The target is the N-terminal domain of a bifunctional DNA primase/polymerase from Streptomyces. The binding site is a mostly helical surface where nonpolar side chains sit among charged ones, and the starting design is a 74-residue minibinder.

Target sequence: MTDMNEPWTAPPGDGTAVVPIGDVWDVVEAPAETAAWVRQLRRVEAPAIVDPRQGRAWWLIPRGSANPTAWLWHQLQPTVVVRTSGSLIVPHAARSDGLRWVKPHPWGGTYLAQPERLAAVLTLLRSATAARRASVSPFYARGDTDAGPG

Starting binder: PLWVAILQRLAVDYPGMSGRNFRLLLDLLGEMVPEEDQPEFDAARAEAEAAWAHNSAAARRRRSRSSRRSRRRR

Backbone model:
């Protein structure tokens, strides 16, 4: 038994279902590209739902576990959005094309992400993007960065 | 290098983050640092942790005077 009572799992099969957000789990939504980086870092144990056509991705988190107005989650906007209502199209577990679950390697079968860990990984990715932009000098000025001797 | 800039930003931009989450960020970053840079990263990490701890303590002192903590939930 986990501290979350009972684990949620995707239904078997290769279809999809429209499922309400906020009954069992809430949702963290991000670009598919962000989810690809999250998977590559291998630090989030839950899969993401990825829709390659929309370029979007979603993780499921325990209901009520992420306050979208709290500083940790708010600072990730607009790129990353916590959703606590509405509905989500959820692929079944065996769906292998289009909208589907993209699983971490290795995967232990847990569908819901730990929200603090997910937020930390997303924050690192945000900071990396910001640092990369800051480290690129505008070259149009002078030609120089005269980086010579340093 | 890019990891230096990231580490410096982490030290100052997140004083409200829990210590557990901050260390998780540093662990994640360290796994991206090239092997040849690991000794330099370890030293810089220690400095960043100290700066973060100082900034977090200062932020807590300001919040204590403002009395904003207890609203997290009831």
């Amino acid at each position: 038994m986990t501290d979350m009572n009972e684990p949620w799992t995707a239904p078997p099969g290769d279809g999809t279902a429209v499922v309400p957000i906020g009954d069992v789990w809430d949702v963290v939504e991000a670009p598919a590209e962000t989810a690809a980086w999250v998977r590559q870092l291998r630090r989030v144990e839950a899969p993401a739902i990825v829709d390659p056509r929309q370029g979007r991705a979603w993780w499921l988190i325990p209901r009520g576990s992420a306050n979208p107005t709290a500083w940790l989650w708010h600072q990730l906007q607009p790129t990353v959005v916590v959703r606590t209502s509405g509905s989500l199209i959820v692929p079944h577990a065996a769906r292998s094309d289009g909208l589907r679950w993209v699983k971490p390697h290795p995967w232990g079968g847990t569908y819901l992400a730990q929200p603090e860990r997910l937020a930390a990984v997303l924050t690192l990715l945000r900071s990396a993007t910001a640092a990369r932009r800051a480290s690129v000098s505008p070259f149009y000025a002078r030609g120089d960065t005269d980086a010579g001797p340093g | 290098p890019l990891w230096v800039a990231i580490l410096q930003r982490l030290a100052v931009d997140y004083p409200g983050m829990s210590g557990r989450n901050f260390r998780l960020l540093l662990d994640l970053l360290g796994e991206m640092v090239p092997e040849e840079d690991q000794p330099e990263f370890d030293a810089a990490r220690a400095e960043a942790e100290a700066a973060w701890a100082h900034n977090s303590a200062a932020a807590r002192r300001r919040r204590s005077r403002s009395s904003r903590r207890s609203r997290r939930r009831r």

At the outset, the binder's first helix lies along the target's Leu124 to Arg132, and Tyr14, in the following loop, reaches the target's Trp71. The second helix covers the target's Leu41, Ala120 and Leu124, with salt bridges from binder Arg20 to target Glu116 and from binder Glu31 to target Arg43.

All structures and binding effects here are computed rather than measured, so they may be mistaken. Each variant makes one or more swaps in the baseline, the best design so far.

## Positions 6, 24 and 28

With Ile6 to Val, Leu24 to Trp and Leu28 to Phe, affinity will probably fall. In the baseline, Ile6 rests on the target's Ala128, Leu24 on Ala120, and Leu28 on Arg43 and Leu124. The variant has no reliable pose to compare. Two aromatic rings may crowd the second helix's face, but no single swap can be blamed.

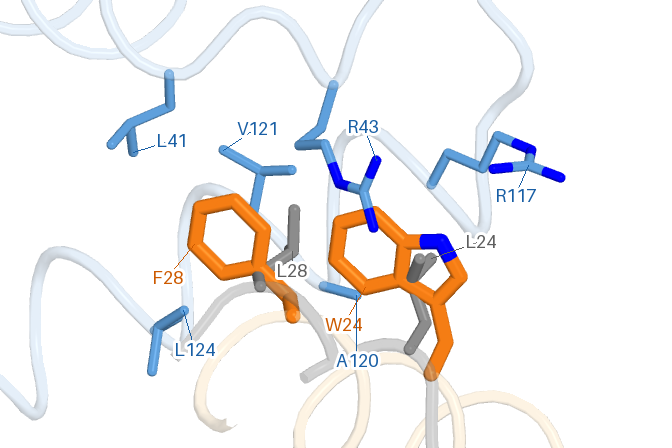
Leu28 to Phe and Leu24 to Trp near the target's Arg43, Ala120 and Leu124, with old side chains gray, new ones orange and target residues blue. Each close-up shows one of several predicted models, with close polar atoms joined by dashes; the text follows the consensus of the predictions, so the two can differ.

## Position 16, in the loop

The binder with Gly16 to Arg is predicted to outbind the baseline. Glycine makes no lasting contact, while arginine lies against the target's Trp71. Its long chain and flat, charged tip suit an aromatic ring, which may explain the gain. Arg16 joins the baseline.

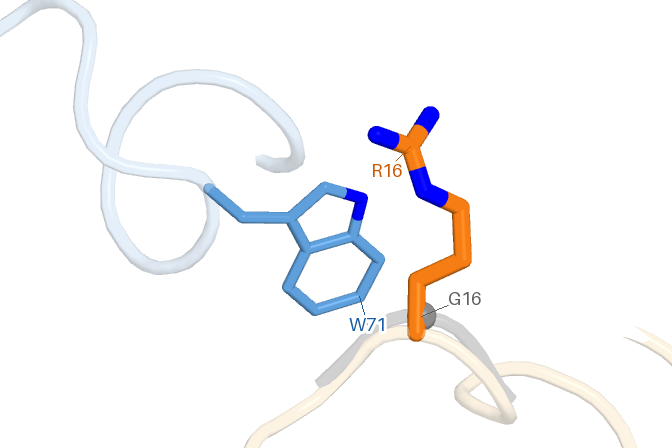
Gly16 to Arg beside the target's Trp71, with the old binder overlaid on the new pose.

## Positions 5, 9 and 20

Next come Ala5 to Val, Arg9 to Ile and Arg20 to Lys, and predicted binding worsens sharply. Ala5 only grazes the target's Ala131, but Arg9 covers Ala130 and Ala131, and Arg20 pairs with Glu116. No dependable pose emerges. Isoleucine lacks arginine's reach and lysine offers different hydrogen-bonding geometry, so either could contribute, as could the valine.

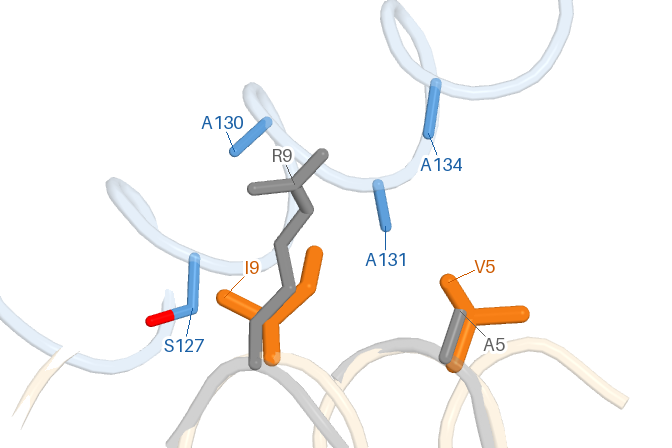
Arg9 to Ile and Ala5 to Val near the target's Ser127, Ala130, Ala131 and Ala134.

## Position 16 again

If Arg16 to Trp is the swap, affinity is expected to drop. Both side chains touch the target's Trp71, but the binder's Leu28 now loses Arg43 and Val121 on the target. The rigid ring may shift how the binder sits, or arginine's charge may matter. Arg16 stays.

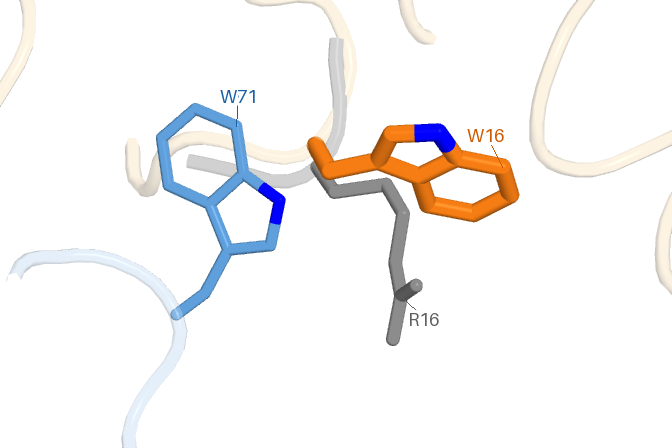
Arg16 to Trp next to the target's Trp71.

## Position 21, on the second helix

The variant with Asn21 to Arg roughly matches the baseline in predicted binding. Asparagine sits against the target's Leu72, whereas arginine only brushes Leu72 and Glu116. No salt bridge forms despite the nearby acid, and the swap is left behind.

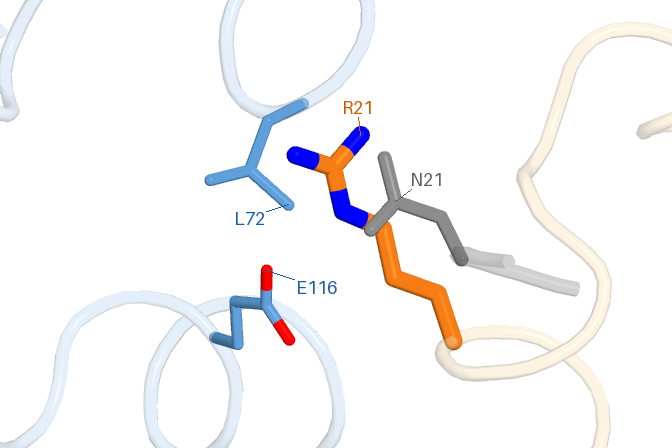
Asn21 to Arg near the target's Leu72 and Glu116.

## Position 25, on the second helix

For Leu25 to Thr, the prediction is that binding improves greatly. Leucine touches the target's Ala120, Thr123 and Leu124, and threonine keeps only Leu124. The binder's Tyr14 gains a hydrogen bond to Arg126, while Tyr14 and Met17 leave Trp71 and Leu28 leaves Val121.

Lost contacts hardly explain such a gain. Perhaps the smaller side chain lets the binder settle into a better position. Thr25 is carried forward.

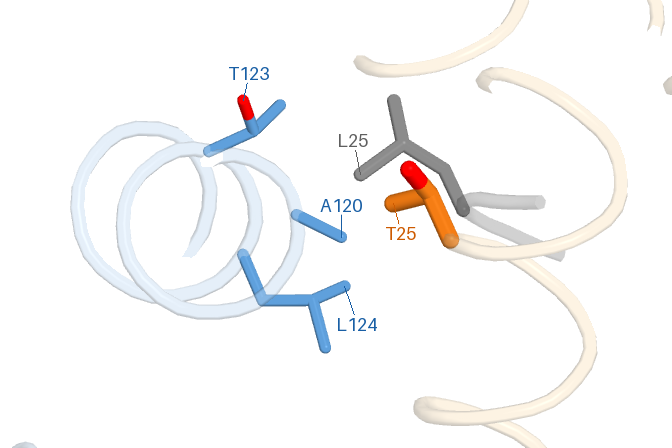
Leu25 to Thr facing the target's Ala120, Thr123 and Leu124.

## Position 32, further along the helix

With Met32 to Trp, affinity will probably fall steeply. Methionine meets the target's Leu41, and tryptophan reaches both Leu41 and Leu124. The extra contact does not account for the loss, though a broad, rigid ring may fit poorly where a slimmer chain fits. The baseline keeps Met32.

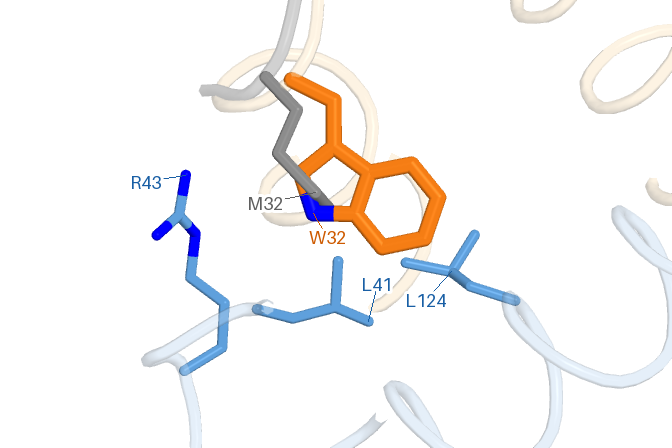
Met32 to Trp among the target's Leu41, Arg43 and Leu124.

## Position 10, on the first helix

The binder with Leu10 to Arg is predicted to trail the baseline badly. Leucine lies only lightly against the target's Thr123, Leu124 and Ser127, yet the variant has no trustworthy pose. A long, charged side chain may be hard to house here, or leucine may help hold the binder's own helices together.

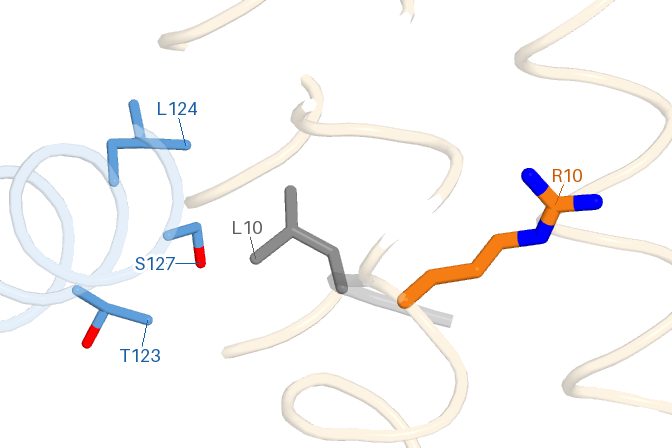
Leu10 to Arg near the target's Thr123, Leu124 and Ser127.

## Position 24, on the second helix

Here the swap is Leu24 to Lys, and modelled binding gets much worse. Leucine spans the target's Glu116 and Ala120. Lysine adds a salt bridge to Glu116 but gives up Ala120. New contacts elsewhere, from binder Leu10 to Ser127 and from Leu28 to Val121 and Leu124, do not rescue it. This spot seems to prefer a nonpolar side chain to a charge pair.

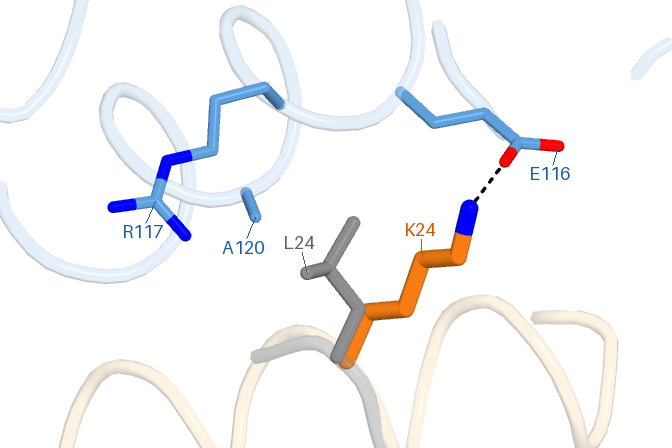
Leu24 to Lys beside the target's Glu116, Arg117 and Ala120.

## Position 31, facing the target's Arg43

After Glu31 to Lys, affinity is expected to plunge. Glutamate forms a salt bridge with the target's Arg43, while lysine merely lies against it. Placing two positive charges together is a likely cost.

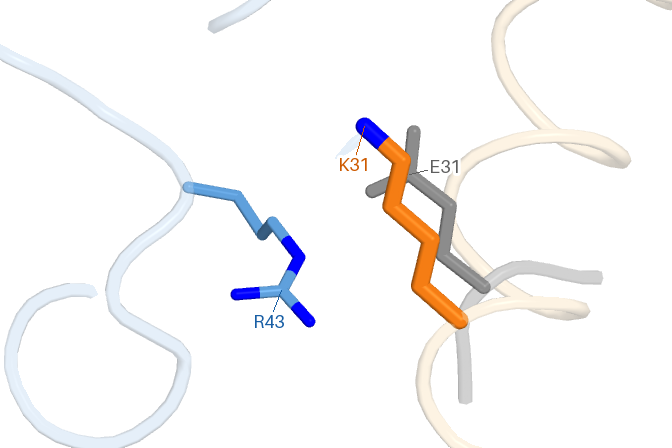
Glu31 to Lys next to the target's Arg43.

## Position 31 again

The variant with Glu31 to Leu falls far short of the baseline in predicted binding. Leucine can make neither a salt bridge nor a side-chain hydrogen bond with the target's Arg43, and no convincing pose is found. Since it brings no charge repulsion, the result suggests that this position also needs polarity. Glu31 stays.

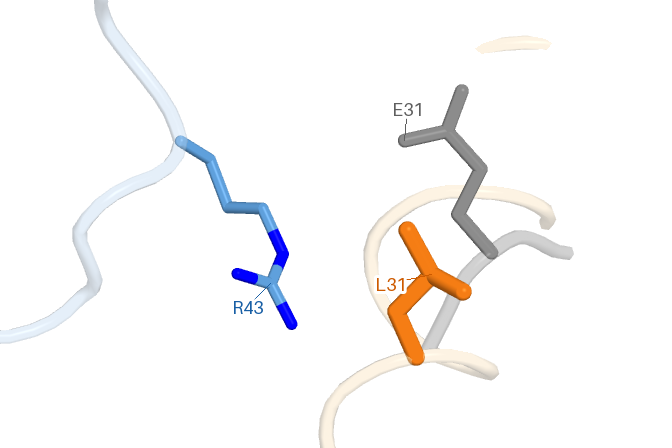
Glu31 to Leu beside the target's Arg43.

## Positions 21, 28 and 32

Asn21 to Met, Leu28 to Ile and Met32 to Leu arrive together, and predicted binding improves. Where Asn21 now just skims the target's Leu72 and Glu116, methionine rests on Thr69, Glu116 and Ala120. Ile28 keeps Arg43 and trades Ala120 for Arg117, Val121 and Leu124. Leu32 still meets Leu41.

Around the binder's loop, Asp13 gains a backbone hydrogen bond with the target's Gln75, and Tyr14 and Met17 settle onto Leu72. Broader nonpolar packing is a plausible cause, though the credit cannot be divided. All three swaps enter the baseline.

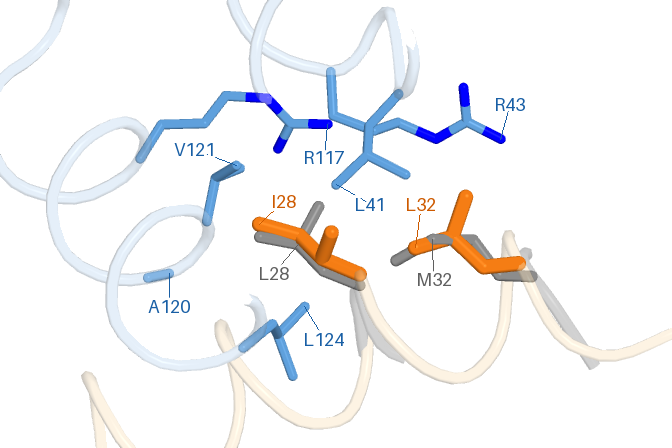
Leu28 to Ile and Met32 to Leu near the target's Leu41, Arg43, Arg117, Val121 and Leu124.

## Position 40, on the third helix

With Glu40 to Leu, affinity will probably stay put. Neither side chain makes steady contact with the target, which fits the neutral result. The binder's Leu32 picks up Arg43 to no evident benefit, and Glu40 is kept.

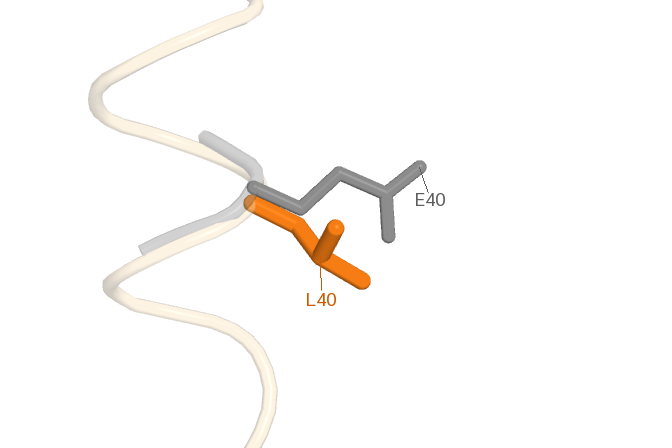
Glu40 to Leu, with no target residue near enough to draw.

## Positions 10, 16 and 29

The binder with Leu10 to Ile, Arg16 to Glu and Leu29 to Phe is predicted to underperform the baseline. Ile10 sits on the target's Ser127 in place of leucine's glancing contacts, while position 16 still touches Trp71 and position 29 still touches Leu124.

Elsewhere, binder Leu2 gains Ala131 and Leu32 gains Arg43, but Asp13 loses its hydrogen bond to Gln75 and Glu31 its packing against Arg43. Glutamate may suit the tryptophan ring less well than arginine does, but the swaps cannot be separated.

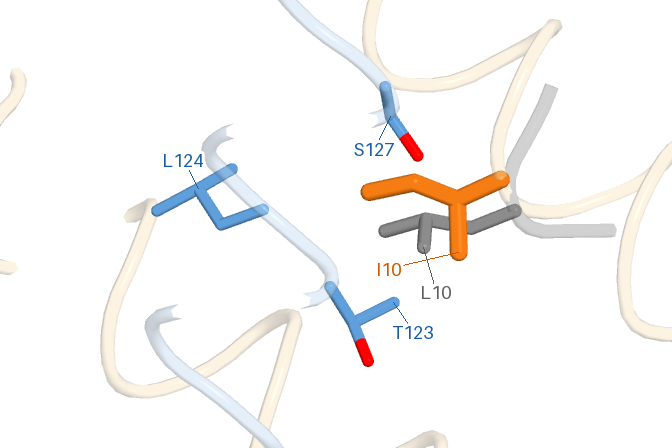
Leu10 to Ile near the target's Thr123, Leu124 and Ser127.

## Position 31 once more

This time the swap is Glu31 to Asn, and predicted binding holds. In this baseline, glutamate lies against the target's Arg43, shares a backbone hydrogen bond with it, and forms salt bridges with Arg43 and Arg117. Asparagine keeps only the backbone bond.

The salt bridges therefore look dispensable here. Taken with lysine and leucine, tried on an earlier baseline, this points to a polar side chain without positive charge. With no gain, Glu31 remains.

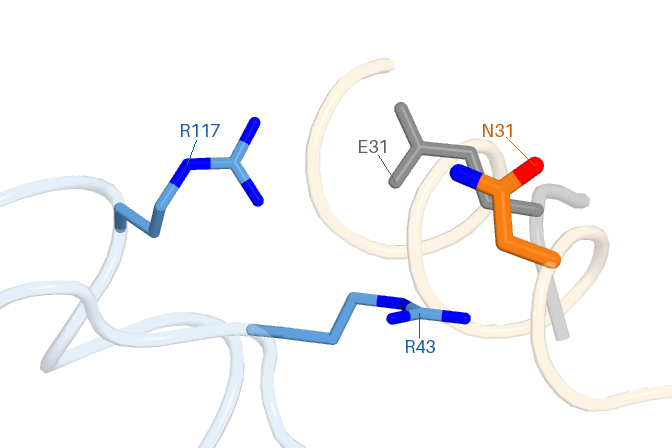
Glu31 to Asn near the target's Arg43 and Arg117.

## Position 24 again

With Leu24 to Ile, affinity is expected to change little. Isoleucine keeps the target's Glu116 and drops Ala120, while the binder's Arg20 gains packing against Glu116. Lysine also lost Ala120, so its penalty more likely reflects its charge or shape than that lost contact. Leu24 stays.

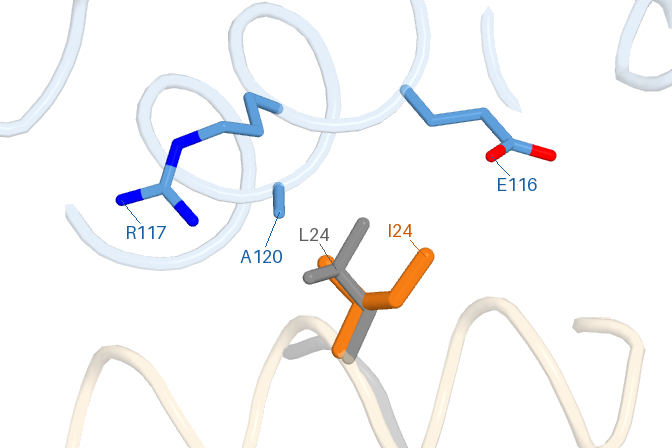
Leu24 to Ile beside the target's Glu116, Arg117 and Ala120.

## What this target wants

The best design carries Gly16 to Arg, Asn21 to Met, Leu25 to Thr, Leu28 to Ile and Met32 to Leu. It is predicted to bind far better than the start, with a confidently modelled interface.

Final binder: PLWVAILQRLAVDYPRMSGRMFRLTLDILGELVPEEDQPEFDAARAEAEAAWAHNSAAARRRRSRSSRRSRRRR

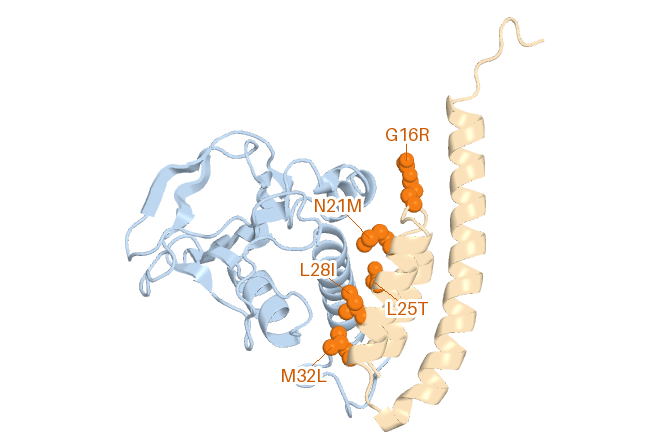
The final complex, with the target pale blue, the binder pale orange and side chains changed from the start as orange spheres.

The predictions favor a second helix lined with moderately sized aliphatic side chains. The binder's Met21, Leu24, Ile28, Leu29 and Leu32 cover the target from Glu116 to Leu124 and out to Leu41, and position 25 does much better with small threonine than with leucine. At the edges, they favor Arg16 against the target's Trp71 and glutamate or asparagine at position 31 beside Arg43.

The binder's Leu2, Ile6 and Arg9 hold the target's Ser127 to Arg132 stretch, Tyr14 hydrogen-bonds to Arg126, and Arg20 pairs with Glu116, though none of these was tested alone.

The predictions argue against tryptophan at binder positions 16 and 32, arginine at 10, lysine at 24, and lysine or leucine at 31. On this surface, a side chain that fits appears to count for more than one that adds contacts.